# Side-chain edits in a minibinder against a Leptospira TetR-family regulator

The target was a putative transcriptional regulator of the TetR family from Leptospira.

Target sequence: MKKEPTKLRLLSVSRNLFLRQGYSETGLNQIVDEAKTVKASLYQHFSSKEELGKEVLKLYSDENLNLLKTLMKRNPKPLDFIKAWVRILTREARQSQLFGCGMANFRAQISPVETQIRSEIERIANETIECLTEFLKESIQNGYIKPDVNPSTLAKQLFIVYEGVLQSYRLLDDKKSLDELYKIAENLIPIPE

Starting binder: MNDLTWEEKKEYAADILDRMVENGDPGLPEPIMLAMYQFGMDPEDQEEITSMFLDFVDAHDAQ

Co-folded model of the target and the binder:
């Protein structure tokens, strides 16, 4: 691979370290050493660890929302979408690249005084729920879901299931936990006959 | 980098995907998402690059 600009190396290293070992356990010295640069260069791009953390969060958000929206376009029926989503999660787990929910892991390590990062995580979670809500609204309009369903309530339930499944996977180290997302979604989503 | 045409951006993304396969099974393509961040790709470009990744994953799984 071609050499990346220093800013991109810092973001990539930080993203991977925050995923593998957590935000609070990752120091700036480790980040600069693994990115093959120095602290002075890091501070040229990011004013603080908190600003670096916010940029990593934006990267996570853009990755996840773009993936979900693309899967929804390719799989307009809701259970087909869920199946495709589980397939991606299972591939990540097989590649040892699934560490539960990155947002939840990040949030667990944020101190109360880091209010900007906490607010950003909350915004991203709500944006994900709204993405699911819009997809379910379209599914009802297209006749894929019974019309007497509240799409916002169902989206929140699916988000809760997704978070629970990822946490169970993280706690149990069991890839079969990921299959529960589809099984539970199949019971929650009322498909017309 | 922001002066790249859409075809040049696609070529760059495809090169990243090919190199990821040469180094192991593909996961979510972090380098592609970092490139999209750096290049300032609009939402339609981001969707197309993600679709290329999903097509690649489908083809890889079929083998």
């Amino acid at each position: 691979m071609k050499k990346e600009p220093t800013k991109l190396r810092l973001l990539s290293v930080s993203r991977n370290l925050f995923l593998r070992q957590g935000y609070s356990e990752t120091g700036l010295n480790q980040i600069v050493d693994e990115a093959k640069t120095v602290k002075a260069s890091l501070y040229q791009h990011f004013s603080s660890k908190e600003e670096l953390g916010k940029e990593v969060l934006k990267l996570y958000s853009d990755e996840n929302l773009n993936l979900l929206k693309t899967l929804m376009k390719r799989n307009p029926k809701p259970l087909d979408f869920i199946k495709a989503w589980v397939r991606i999660l299972t591939r990540e787990a097989r590649q040892s690249q699934l560490f539960g929910c990155g947002m939840a892991n990040f949030r667990a390590q944020i101190s109360p005084v880091e209010t900007q990062i906490r607010s950003e995580i909350e915004r991203i979670a709500n944006e994900t729920i709204e993405c699911l809500t819009e997809f379910l609204k379209e599914s009802i309009q297209n006749g894929y879901i019974k019309p007497d369903v509240n799409p916002s309530t169902l989206a929140k339930q699916l988000f809760i299931v997704y978070e629970g499944v990822l946490q169970s996977y993280r706690l149990l180290d069991d890839k079969k936990s990921l299959d529960e997302l589809y099984k539970i979604a199949e019971n929650l989503i009322p498909i017309p006959e | 980098m922001n002066d790249l045409t859409w075809e040049e951006k696609k070529e760059y993304a495809a090169d990243i995907l090919d190199r990821m396969v040469e180094n192991g099974d593909p996961g979510l393509p972090e380098p592609i998402m970092l490139a999209m961040y750096q290049f300032g790709m609009d939402p339609e470009d981001q969707e197309e690059i993600t679709s290329m990744f999903l097509d690649f994953v489908d083809a890889h799984d079929a083998q």

All structures and binding outcomes described here were computed, and none was measured in an assay.

## Trial 1: Y37W/E47H

For Y37W/E47H, predicted affinity was flat against the starting design, which served as the first template. In the binder's second helix, Tyr37 had rested against target Leu11 and Lys58 and hydrogen-bonded to Glu55. Tryptophan, which lacks the hydroxyl, lost that bond and lay against target Leu11 and Leu59.

In the third helix, binder His47 gave up the glutamate's salt bridge to target Lys73, but still touched that lysine and added a hydrogen bond to Thr70. Gains and losses may have cancelled, and neither edit was kept.

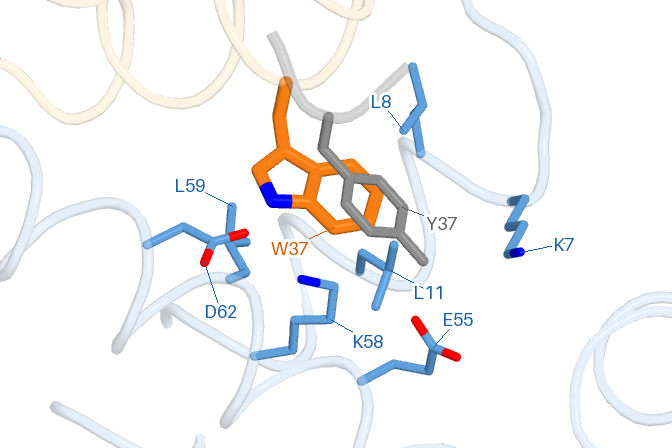
Y37W near target Leu11, Glu55, Lys58 and Leu59, with the old side chain in gray, the new one in orange and target residues in blue. These views use one predicted model apiece and draw its polar contacts as dashes; only those that persist from model to model count as bonds in the text.

## Trial 2: E47D

With E47D in place, predicted binding fell. Binder Glu47 had formed a salt bridge with target Lys73, and aspartate offered the same charge on a side chain one carbon shorter. The variant could not be placed reliably on the target, so there were no new contacts to explain the loss. The template was unchanged.

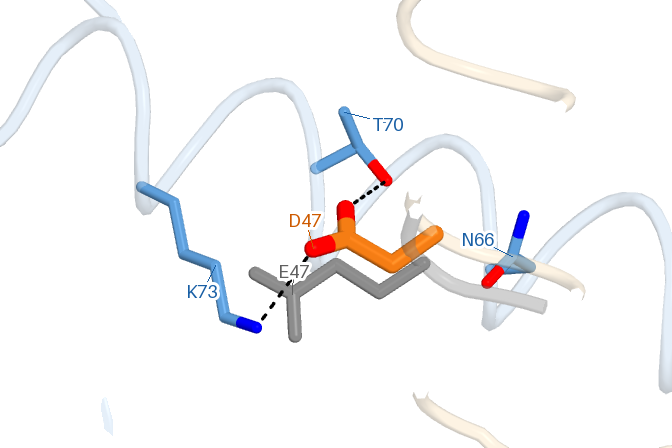
E47D beside target Asn66, Thr70 and Lys73.

## Trial 3: D58P

When D58P was introduced, binding was predicted to weaken. Binder Asp58, late in the third helix, had formed salt bridges with target Arg74 and Arg87. Proline has no charge and lacks the backbone amide hydrogen that a helix uses for bonding. Either could have mattered, but no dependable model of the complex emerged to separate them. The edit was dropped.

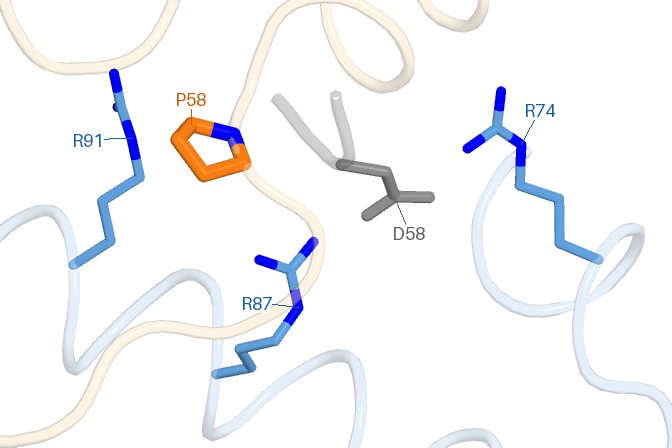
D58P with target Arg74, Arg87 and Arg91.

## Trial 4: G27L/Y37W

For G27L/Y37W, predicted affinity went up. Binder Gly27, in the loop before the second helix, had only grazed target Glu92 and Gln95. Leucine there made a backbone hydrogen bond to Gln95, and the binder's neighbouring Pro26 settled against target Gln95 and Gln97. Binder Trp37 again gave up the bond to target Glu55, this time lying against Lys58 and Leu59.

Replacing a flexible glycine may have steadied the loop, although neither edit was tested alone. The pair became part of the template.

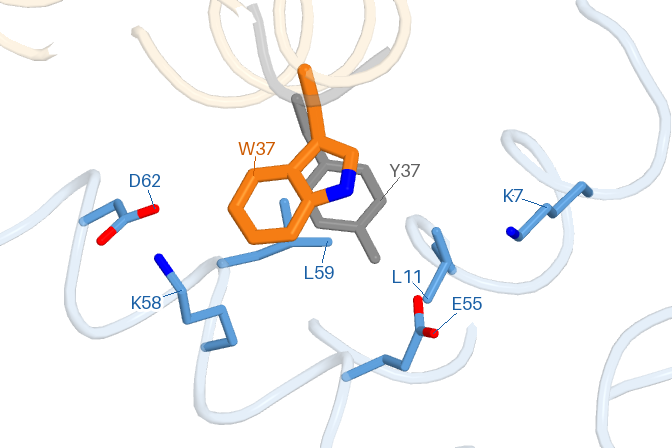
Y37W among target Leu11, Glu55, Lys58, Leu59 and Asp62.

## Trial 5: E47W

With E47W in place, modelled binding stayed level. The salt bridge to target Lys73 disappeared, and the indole ring lay against Thr70 and Lys73 instead. Binder Gln38 also picked up contact with target Pro5. Lysine has a long hydrocarbon stem, so nonpolar contact plausibly made up for the lost charge pairing. The template kept Glu47.

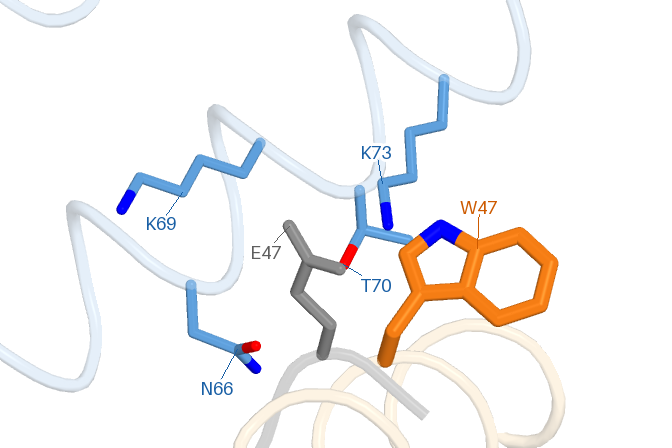
E47W next to target Asn66, Lys69, Thr70 and Lys73.

## Trial 6: Q38Y/E47D

Introducing Q38Y/E47D was predicted to leave binding about the same. In the second helix, binder Tyr38 retained the glutamine's contact with target Leu8 and also reached Pro5. Binder Asp47 kept the salt bridge to target Lys73 and hydrogen-bonded to Thr70, while binder Ser51 lost a hydrogen bond to target Arg74.

Aspartate could evidently reach the lysine, so short reach alone was a poor explanation for trial 2. Neither edit was carried forward.

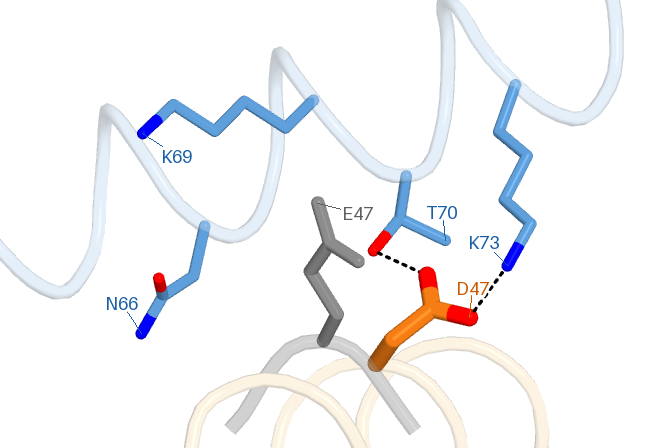
E47D with target Asn66, Lys69, Thr70 and Lys73.

## Trial 7: R19L/D55E

For R19L/D55E, computed affinity went down. Binder Arg19, in the first helix, had touched target Met1, whereas leucine found no lasting partner. In the third helix, binder Asp55 had formed a salt bridge with target Arg74. The longer glutamate hardly met that arginine, which also lost a hydrogen bond with binder Ser51.

This suggested that geometry mattered there as well as charge, though R19L may have shared the blame. Both edits were discarded.

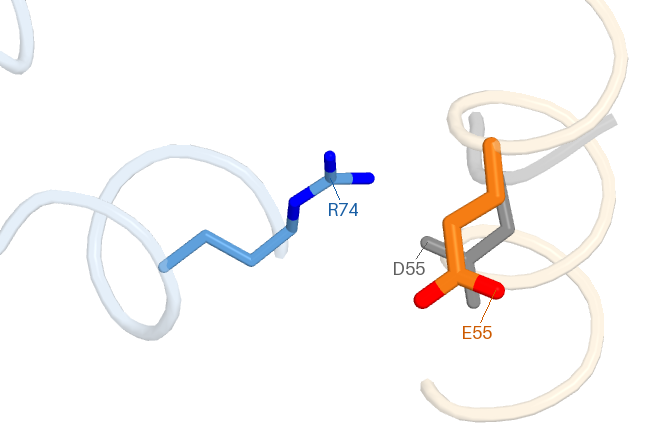
D55E beside target Arg74.

## Trial 8: M33Q/D61N

With M33Q/D61N in place, predicted binding fell sharply. Binder Met33, in the second helix, had only brushed target Asn66, and binder Asp61, near the end of the third, had formed a salt bridge with target Arg91. The edits made one position polar and removed the charge from the other. Without a trustworthy bound structure or a test of either edit alone, the loss could not be apportioned. The template stood.

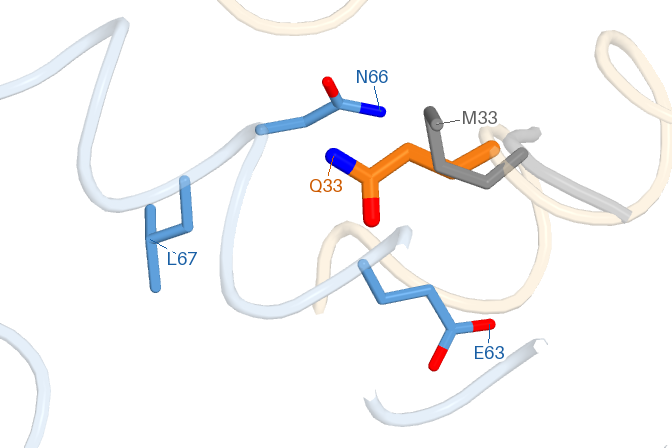
M33Q near target Glu63, Asn66 and Leu67.

## Trial 9: M33V

When M33V was introduced, binding was predicted to improve greatly. Where methionine had skimmed target Asn66, binder Val33 nestled against target Leu59, Asp62 and Glu63. Its neighbours in the helix gained as well: binder Pro29 met target Leu67, binder Glu30 pressed against target Ser12, and binder Trp37 hydrogen-bonded to target Asp62. In exchange, binder Leu34 lost contact with target Ser12, and binder Asp58 its salt bridge to target Arg74.

As the only edit, M33V earned the credit. A compact nonpolar side chain probably let the second helix seat better. This variant became the template.

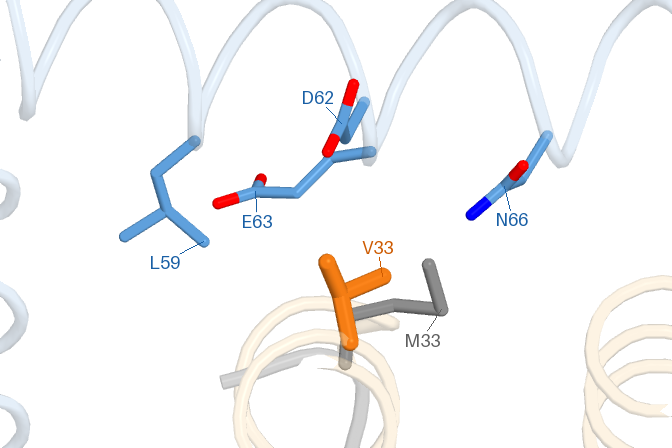
M33V among target Leu59, Asp62, Glu63 and Asn66.

## Trial 10: D3T/D58P

For D3T/D58P, predicted affinity dropped steeply. Binder Asp3, in the N-terminal loop, had made no persistent contact, while binder Asp58 had paired with target Arg87 and Arg91. The modelled complex was again too uncertain to interpret. Given trial 3, proline was the likelier cause, although a contribution from D3T could not be excluded. Neither edit was kept.

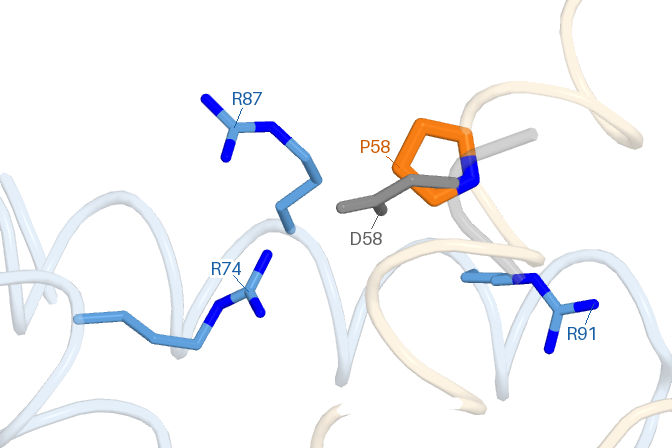
D58P near target Arg74, Arg87 and Arg91.

## Trial 11: Y12W/V33N

With Y12W/V33N in place, modelled binding fell. In the first helix, binder Trp12 lost the tyrosine's contact with target Met1. Binder Asn33 still touched target Glu63 but no longer Leu59 or Asp62. Nearby, binder Pro29 came away from target Leu67, and binder Glu30 stopped packing against target Ser12 and Glu63.

Gains elsewhere, including a hydrogen bond from binder Thr50 to target Asn66, did not compensate. Asparagine is close to valine in size, so its polarity or shape may have suited the site poorly, though Y12W confounded the comparison. The template was retained.

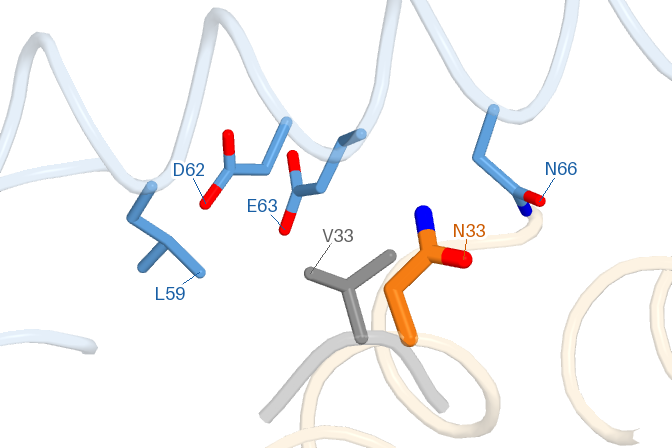
V33N with target Leu59, Asp62, Glu63 and Asn66.

## Trial 12: L28V/Q38D

Introducing L28V/Q38D left expected binding about the same. In the loop, binder Val28 touched target Gln97 just as leucine had. Binder Asp38 preserved the contacts with target Pro5 and Leu8 and added a salt bridge to Lys2. A charge pair so near the target's N-terminus may have been too mobile or exposed to add much. Both edits were set aside.

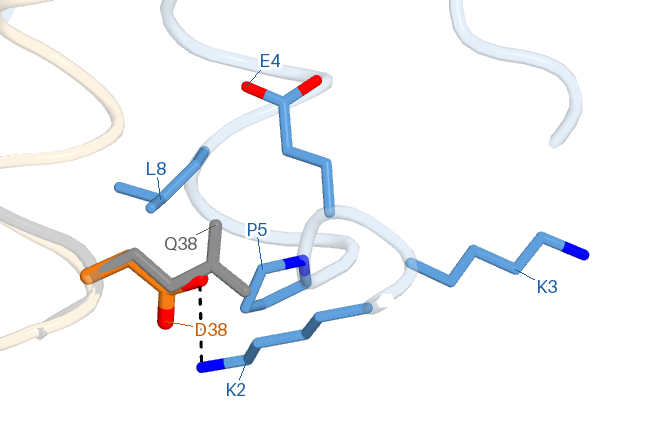
Q38D beside target Lys2, Pro5 and Leu8.

## Trial 13: P29L

For P29L, predicted affinity was down. Binder Pro29, at the start of the second helix, had leaned on target Leu67, and leucine met Glu63 instead. Binder Glu30 lost both its hydrogen bond and its packing with target Ser12, and binder Tyr12 left target Met1. In this template, those losses apparently outweighed gains such as a hydrogen bond from binder Gln46 to target Asn66. The variant was not adopted.

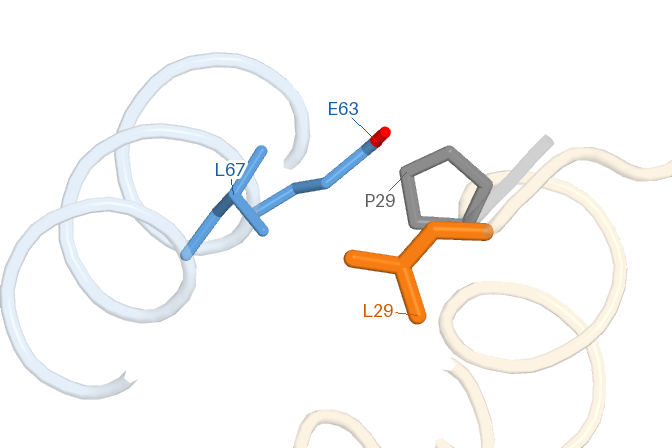
P29L next to target Glu63 and Leu67.

## Trial 14: D42T/E47D

With D42T/E47D in place, computed binding stayed level. Binder position 42, in the loop between the second and third helices, had no stable contact before or after. Binder Glu47 had merely rested against target Lys73 in this template, and aspartate added a salt bridge to it and a hydrogen bond to Thr70. The extra polar contacts brought no evident gain, perhaps because water competed for them. The template did not change.

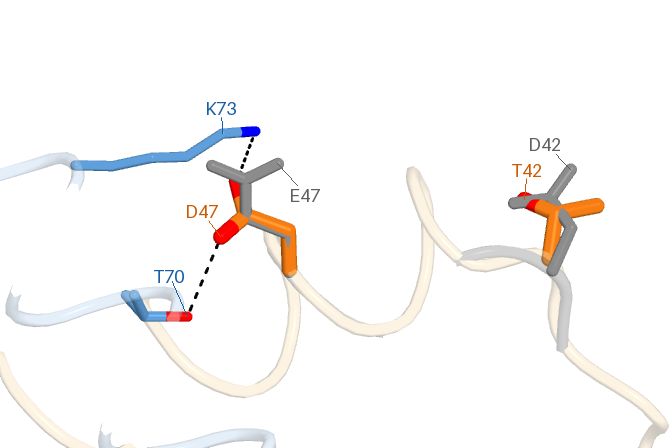
E47D and D42T with target Thr70 and Lys73.

## Trial 15: P29L/I32L

When P29L/I32L was introduced, binding was predicted to improve. This time binder Leu29 kept the proline's contact with target Leu67 while also reaching Glu63, and binder Glu30 held on to target Ser12. Binder Leu34 regained target Ser12 and binder Gln46 hydrogen-bonded to target Asn66, although binder Leu54 lost contact with target Leu67.

The only difference from trial 13 was I32L, yet that second-helix position made no steady target contact as either residue. Its effect was presumably indirect, perhaps through internal packing or leucine's greater preference for helices. Both edits were kept.

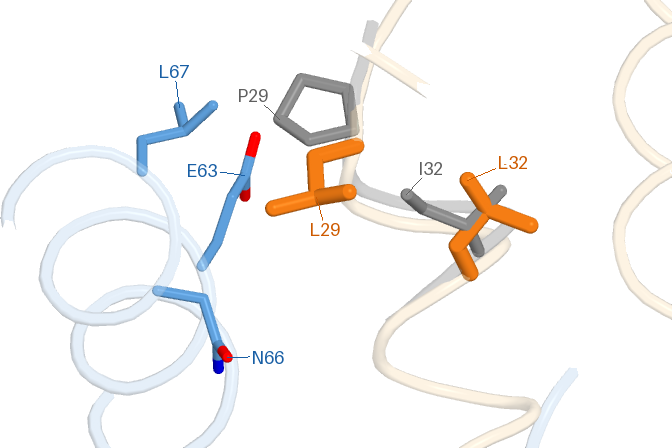
P29L and I32L near target Glu63, Asn66 and Leu67.

## The best design and what the target favored

The design from trial 15 was the best overall. It carried G27L/P29L/I32L/M33V/Y37W, had a confidently modelled interface, and was predicted to bind far better than the start.

Final binder: MNDLTWEEKKEYAADILDRMVENGDPLLLEPLVLAMWQFGMDPEDQEEITSMFLDFVDAHDAQ

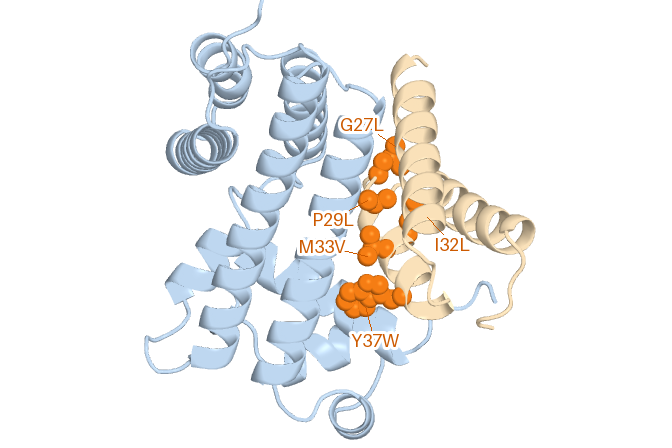
The whole final complex, with the target in pale blue, the binder in pale orange and side chains that differ from the start as orange spheres.

The predictions favored a largely nonpolar face on the binder's second helix. Compact Val33 against target Leu59, Asp62 and Glu63 gave the clearest gain, flanked by binder Leu34 and Trp37 on target Leu11 and Leu59, and by binder Glu30 hydrogen-bonded to target Ser12. Binder Leu29 helped only alongside Leu32. Binder Leu27, with its backbone bond to target Gln95, was favored together with Trp37.

On the third helix, the favored design placed binder Thr50, Phe53 and Leu54 along the target surface from Asn66 to Arg74, and aspartates at 55, 58 and 61 opposite target Arg74 and Arg91. Binder positions 38 and 47 accepted several side chains without benefit, though E47D alone weakened predicted binding in the starting design.

The predictions argued against proline at binder position 58. Less firmly, because these edits came in pairs, they also disfavored polar amides at 33, a longer acid at 55 and loss of the charge at 61.